# Nanobody loops against a bacterial four-helix bundle

A helical surface that mixes leucines with charged and polar side chains poses a chemical problem: a binder must cover the nonpolar groups without burying charges that have no partner. The target here, a bacterial four-helix bundle protein, presented such a surface to a nanobody.

Target sequence: MQDFRNLQVWQLSHELTLEIYRQTKTFPVDERYGLTSQLRRAAVSIESNLAEGCGRGSDPDFARFVQVALGSAAEVDCQLLIARDLEFLPGNIYDQLQSELQRAKKMLNSLLRTLRNKGQ

Starting nanobody: QVQLQESGGGLVQAGGSLRLSCAASGHTSSIGATGWFRQAPGKEREFVGAISRSTGLTSYADSVKDRFTISRDNAKNTVYLEMNNLKPEDTAVYYCAAARSYLPGVTSPSNFDYWGQGTQVTVSS

Predicted structure:
Amino acid sequence: MQDFRNLQVWQLSHELTLEIYRQTKTFPVDERYGLTSQLRRAAVSIESNLAEGCGRGSDPDFARFVQVALGSAAEVDCQLLIARDLEFLPGNIYDQLQSELQRAKKMLNSLLRTLRNKGQ
Amino acid sequence: QVQLQESGGGLVQAGGSLRLSCAASGHTSSIGATGWFRQAPGKEREFVGAISRSTGLTSYADSVKDRFTISRDNAKNTVYLEMNNLKPEDTAVYYCAAARSYLPGVTSPSNFDYWGQGTQVTVSS
Repeated sequence: MQDFRNLQVWQLSHELTLEIYRQTKTFPVDERYGLTSQLRRAAVSIESNLAEGCGRGSDPDFARFVQVALGSAAEVDCQLLIARDLEFLPGNIYDQLQSELQRAKKMLNSLLRTLRNKGQ
Repeated sequence: QVQLQESGGGLVQAGGSLRLSCAASGHTSSIGATGWFRQAPGKEREFVGAISRSTGLTSYADSVKDRFTISRDNAKNTVYLEMNNLKPEDTAVYYCAAARSYLPGVTSPSNFDYWGQGTQVTVSS
């Protein structure tokens, strides 16, 4: 059983989640149960699926959770764009978050390839 | 609201090692990351590396990768820069800086809210 705290992709995903919480504090109050909640939930889902996958006993099981984390990363991608286009999120902050999200997605894909190769 | 104090600078021979410390005081729970920057005479302030307070995730400039190591002791609110195999090119004033959050690809000085006064590191040949 792997400790998720030692996974760099989990560490990066955790930092992304913290920054998303900080940035969404300034979103309109009307979005508390809308975009703010959805974006925070999607971000938490990335790292939560990584942590759950680490608790699984096999690489195929872990890979399935990494795949779900990739789906959640795509959801964050979409929701950040909505936040930028609605001007809830300044463009420079969006660029920074987007860049780090793409880095996380690359790491998730790399992990997925590793897990699938080991299962072969 | 956050005060940073560097220590450990000095004169060292090329190939030697030096350990810098960055002690934080004040509202230290607001610190998400601590970074190290350096500035050689006539040059702009350059990113050296950073560490997340919460996860310990580190990043380094290519010029110091594999020679410098950043570590943290959250209980002492202190971050360390261990510099090994020092070169004359590493001569600079070293600054520690703190930011509210840490994203490894975000290395501009403008992303850091608090700064120490700097400590001189001189590497003689």

All structures and binding effects were model predictions, and experiments might show something different. Each mutant was compared with the reference, the best design up to that point. Changed positions belong to the binder, and numbering is sequential along each chain, not by an antibody scheme.

## The CDR2 and CDR3 loops

The first mutant combined T to N at position 55 in CDR2 with Y to N at position 102 in CDR3. The starting design had no reliable pose from which to assign contacts. Predicted binding was reduced. The mutant could not be placed either, leaving the cause unknown.

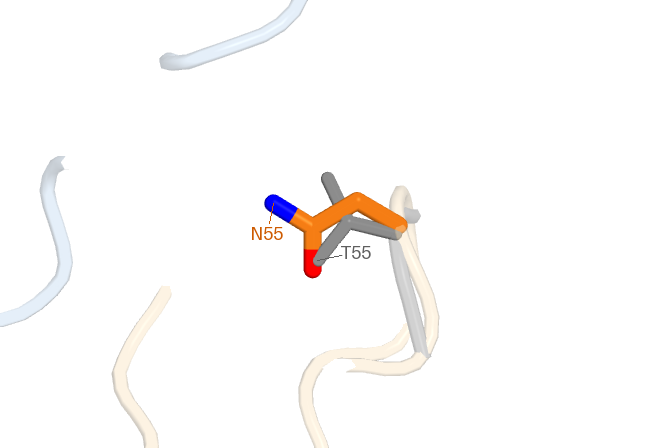
T to N at position 55, with the old side chain gray and the new one orange; target residues, blue in close-ups, were too distant to draw. Here and below, any dashes link polar atoms that lie close in one sampled model; the description keeps to bonds found in a majority of the models.

The next paired L to F at position 57 in CDR2 with S to D at position 101 in CDR3, again with no known contacts. The pair was computed to be unfavorable. No dependable pose emerged to explain why, and the starting design remained the reference.

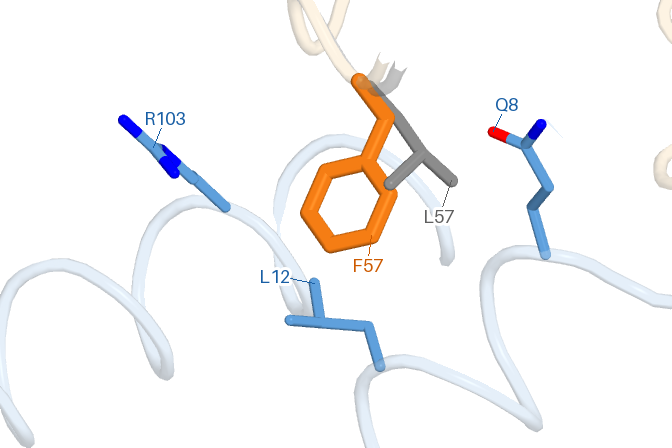
L to F at position 57, with target Q8, L12 and R103.

S to F at position 54 in CDR2 was then made with R to E at position 100 in CDR3. Predicted binding improved, and both changes were carried forward. A pose now emerged in which F54 rested against target L18 and binder E100 grazed target R22. Covering a leucine and removing a positive charge near an arginine could each have helped, but their effects were not separated.

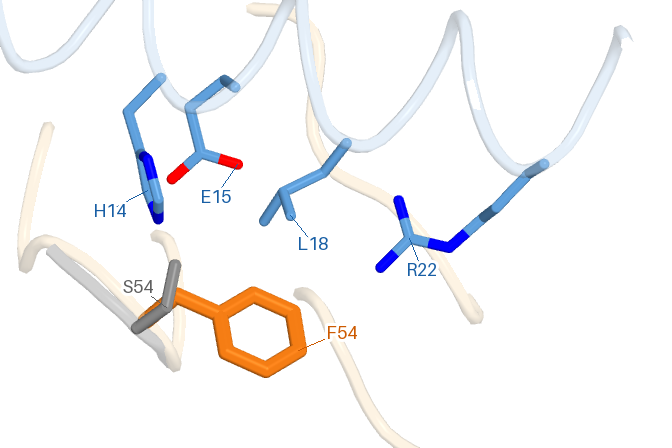
S to F at position 54, with target H14, E15, L18 and R22.

## Around target E15, L18 and E19

F to Y at position 54 was combined with L to P at position 103. F54 had covered target L18, while L103 in CDR3 lay against target L16, E19 and E100. The mutant was a much poorer predicted binder and lacked a reliable pose. Proline probably removed packing and constrained the loop, although the tyrosine's share was unresolved.

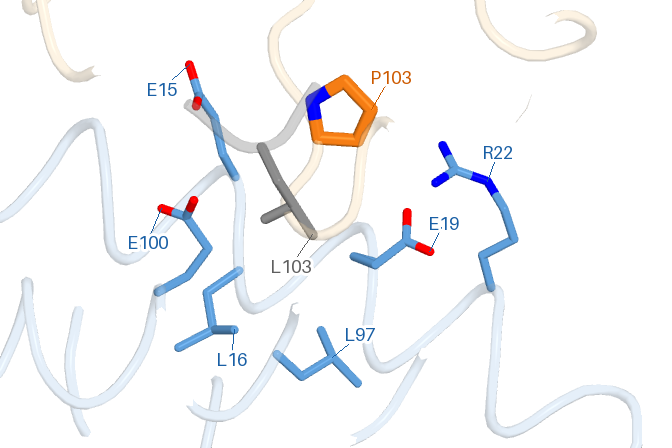
L to P at position 103, with target E15, L16, E19, L97 and E100.

S to G at position 101 removed a side chain from a residue that hydrogen-bonded to target E19 and leaned on target R22. Predicted binding was sharply reduced, and the pose became uncertain. In this reference, the loop may have needed the serine's contacts or tolerated glycine's flexibility poorly.

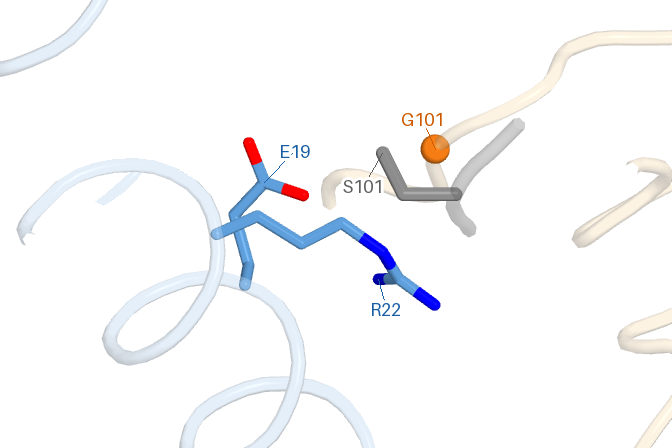
S to G at position 101, with target E19 and R22.

Y to W at position 102 enlarged an aromatic residue that lay against target E15. The change was computed to be highly favorable and entered the reference. W102 only brushed target E15 and E19, but binder L103 gained contact with target L97. The indole may therefore have helped mainly by seating its neighbor better.

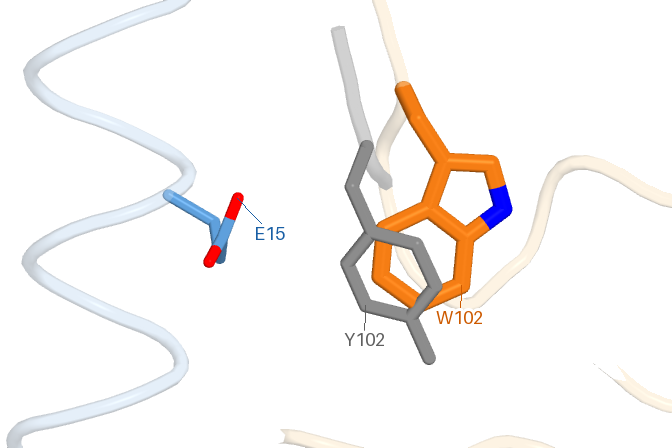
Y to W at position 102, with target E15.

## The leucine patch and its rim

L to V at position 57 was paired with L to Q at position 103. L57 had touched target Q11 and L12, and L103 target E15, L16, E19, L97 and E100. Predicted binding was greatly reduced, with no trustworthy pose. Valine's shorter reach, a polar amide among the target's leucines, or both could have been responsible.

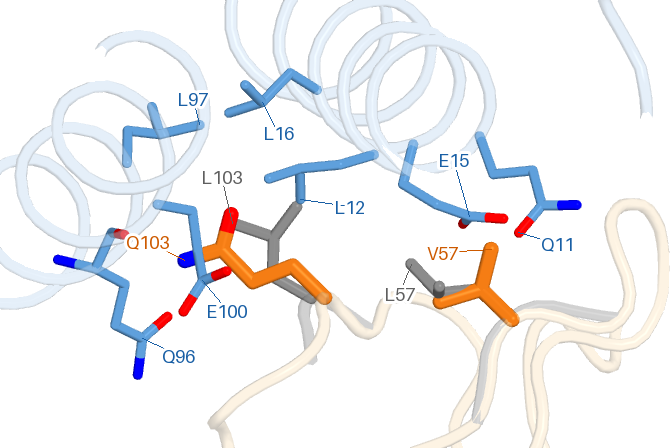
L to Q at position 103 and L to V at position 57, with target residues including Q11, L12, L16 and L97.

L to V at position 57 also appeared with G to A at position 105, a CDR3 glycine whose backbone hydrogen-bonded to target E100. This was a far poorer predicted binder that could not be placed reliably. The added methyl may have disfavored the backbone shape behind that bond, though valine alone might explain both mutants containing it.

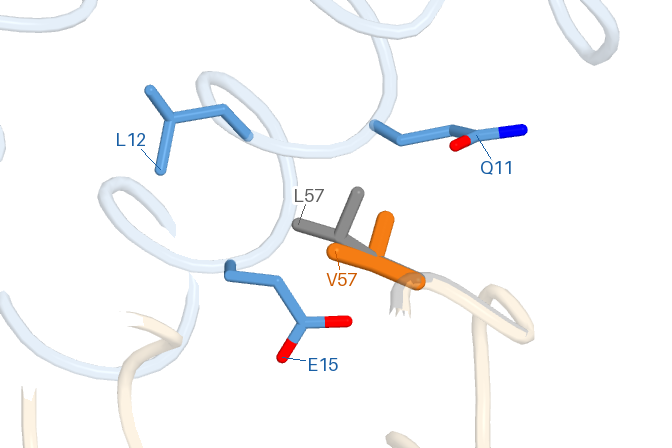
L to V at position 57, with target Q11, L12 and E15.

In CDR3, P to H at position 104 accompanied V to I at position 106. P104 had packed against target L12 and E100, and V106 had skimmed target Q96. The pair was computed to be strongly unfavorable. H104 made only glancing contacts with target E19, Q23, I93 and Q96, and I106 made no lasting ones. Binder E100 gained a salt bridge to target R22, and W102 packed against target E15. However, the G105 hydrogen bond disappeared, as did packing of S101 on target R22 and L103 on target L97, suggesting an unseated loop.

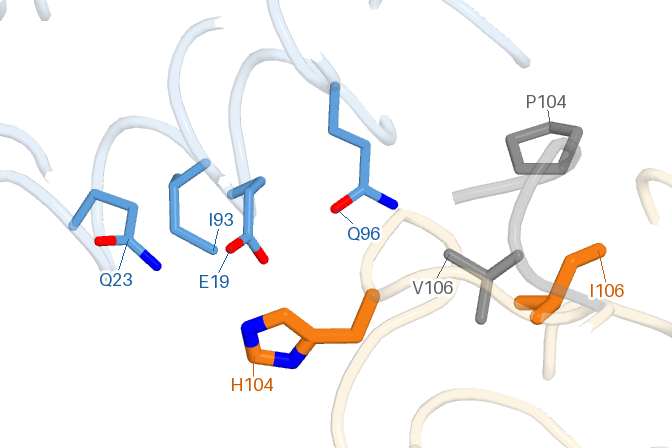
P to H at position 104 and V to I at position 106, with target E19, Q23, I93 and Q96.

F to Y at position 54, made alone, added a hydroxyl to the ring covering target L18. Predicted binding was essentially unchanged, and the reference kept phenylalanine. Tyrosine preserved the contact, which pointed to proline at position 103 as the likelier cause of the earlier paired loss.

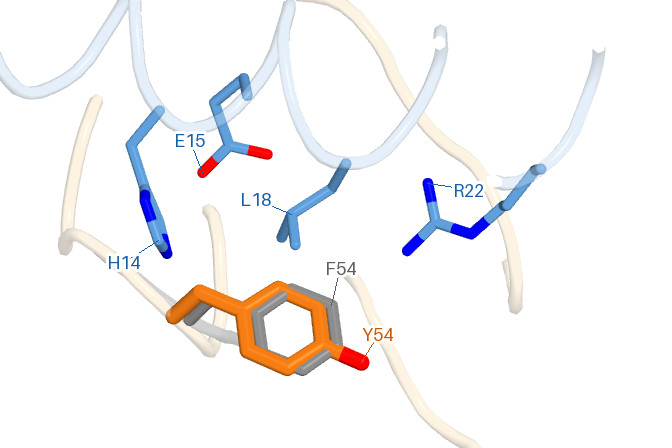
F to Y at position 54, with target H14, E15, L18 and R22.

S to P at position 101 was combined with V to T at position 106. S101 had hydrogen-bonded to target E19 and R22, while V106 lightly touched target Q96. Predicted binding was steeply reduced, and no clear pose remained. Proline may have distorted the loop, but a cost from the more polar threonine could not be excluded.

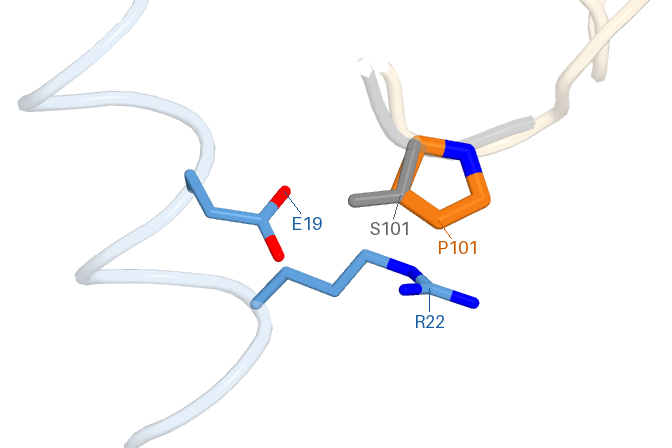
S to P at position 101, with target E19 and R22.

F to S at position 54 and P to T at position 104 replaced the ring on target L18 and the proline on target L12 and E100. The result was a much poorer predicted binder. S54 merely grazed target H14, E15 and L18, and T104 target E19 and Q96. The G105 hydrogen bond and S101 packing on target R22 were lost. Binder E100 again formed a salt bridge to target R22 and W102 packed against target E15, apparently without compensating.

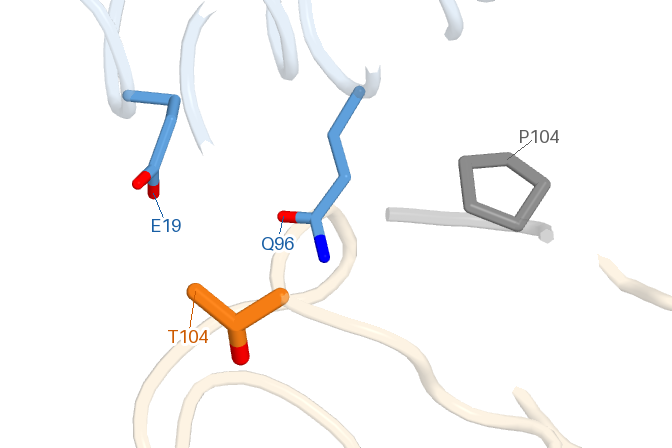
P to T at position 104, with target E19 and Q96.

N to P at position 111 altered a CDR3 residue in faint contact with target Q96. It was computed to be highly unfavorable and left no credible pose. So slight a contact hardly explained the loss; proline's backbone restriction was a likelier cause.

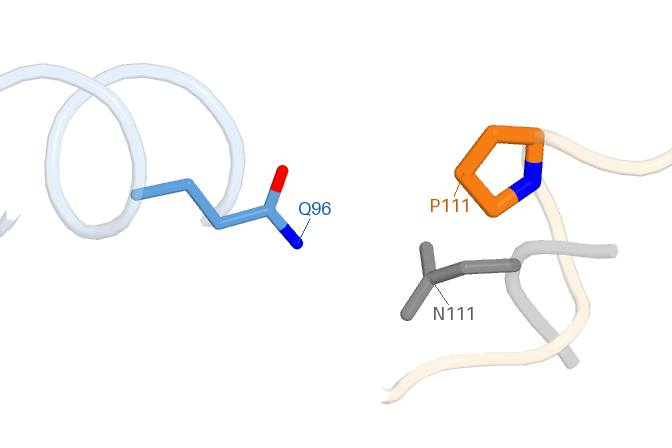
N to P at position 111, with target Q96.

## CDR1 and the center of CDR3

S to F at position 29 in CDR1 came with S to G at position 101. S29 had no persistent target contact, whereas S101 bonded to target E19 and R22. Predicted binding improved, and both changes joined the reference. F29 also lacked a stable contact and G101 only brushed target E19 and R22, so contacts did not explain the gain. Because the same glycine had been very unfavorable beside Y102, its effect may have depended on W102 or F29.

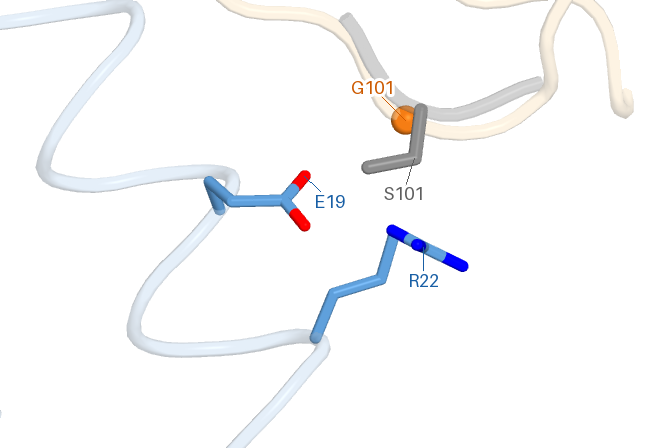
S to G at position 101, with target E19 and R22.

P to I at position 104 exchanged the proline against target L12 and E100 for a branched nonpolar residue. Predicted binding was greatly reduced, and the mutant had no reliable placement. Together with the histidine and threonine mutants, this suggested that proline's compact, rigid shape mattered more than hydrophobicity alone.

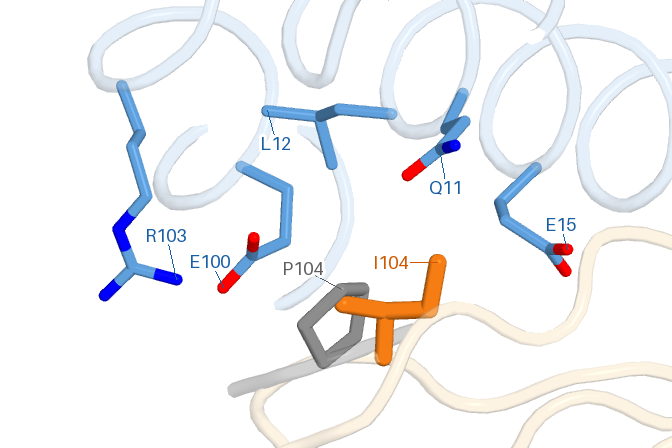
P to I at position 104, with target Q11, L12, E15, E100 and R103.

G to S at position 101 was paired with W to R at position 102. G101 had lightly touched target E19 and R22, and W102 target E15 and E19. The combination was computed to be strongly unfavorable. R102 formed a salt bridge to target E15 and a backbone hydrogen bond to target E19, and lay against target L18. The pose shifted, however: S101 and L103 reached target Q96, while T55 lost its packing on target Q11 and H14, and P104 on target L12. The new polar pairings seemingly came at the expense of the wider fit.

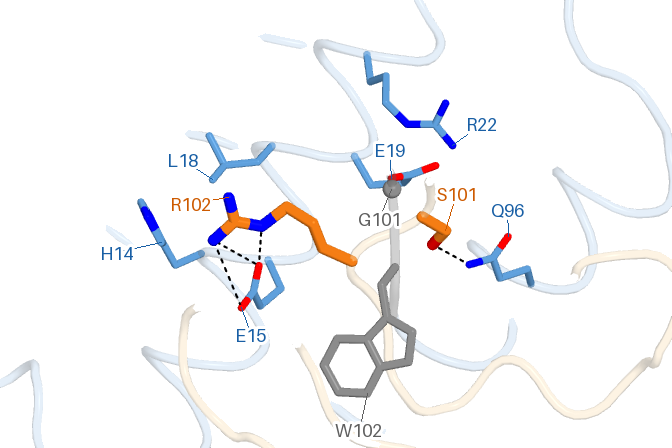
W to R at position 102 and G to S at position 101, with target residues including E15, L18, E19 and Q96.

## The assembled interface

The best design carried F29, F54, E100, G101 and W102 in place of the starting residues. It was a far better predicted binder than the start, with an interface modelled at moderate confidence.

Final nanobody: QVQLQESGGGLVQAGGSLRLSCAASGHTFSIGATGWFRQAPGKEREFVGAISRFTGLTSYADSVKDRFTISRDNAKNTVYLEMNNLKPEDTAVYYCAAAEGWLPGVTSPSNFDYWGQGTQVTVSS

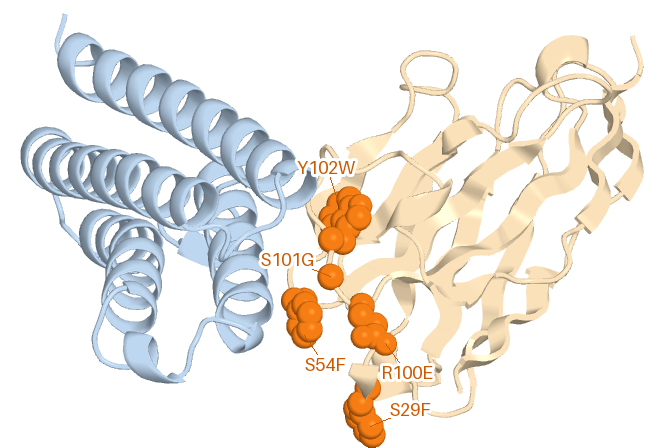
The final complex, with the target pale blue, the binder pale orange and side chains that differ from the start as orange spheres.

The predictions favored a CDR3 with leucine at position 103 reaching target L16 and L97, proline at 104 against target L12, and glycine at 105 bonding through its backbone to target E100. Tryptophan was preferred at 102, and V106 rested on target Q96. In CDR2, either phenylalanine or tyrosine at 54 suited target L18, L57 covered target Q11 and L12, and the small polar S52 and T55 hydrogen-bonded to target E15. Support for positions 55, 57, 103, 105 and 106 came only from contacts and paired changes, and S52 was never varied. The choice of serine or glycine at 101 appeared to depend on context.

The predictions argued against adding prolines to CDR3, replacing P104, making the packing residues smaller or more polar, and gaining salt bridges at the cost of the loop's fit across the target's leucines.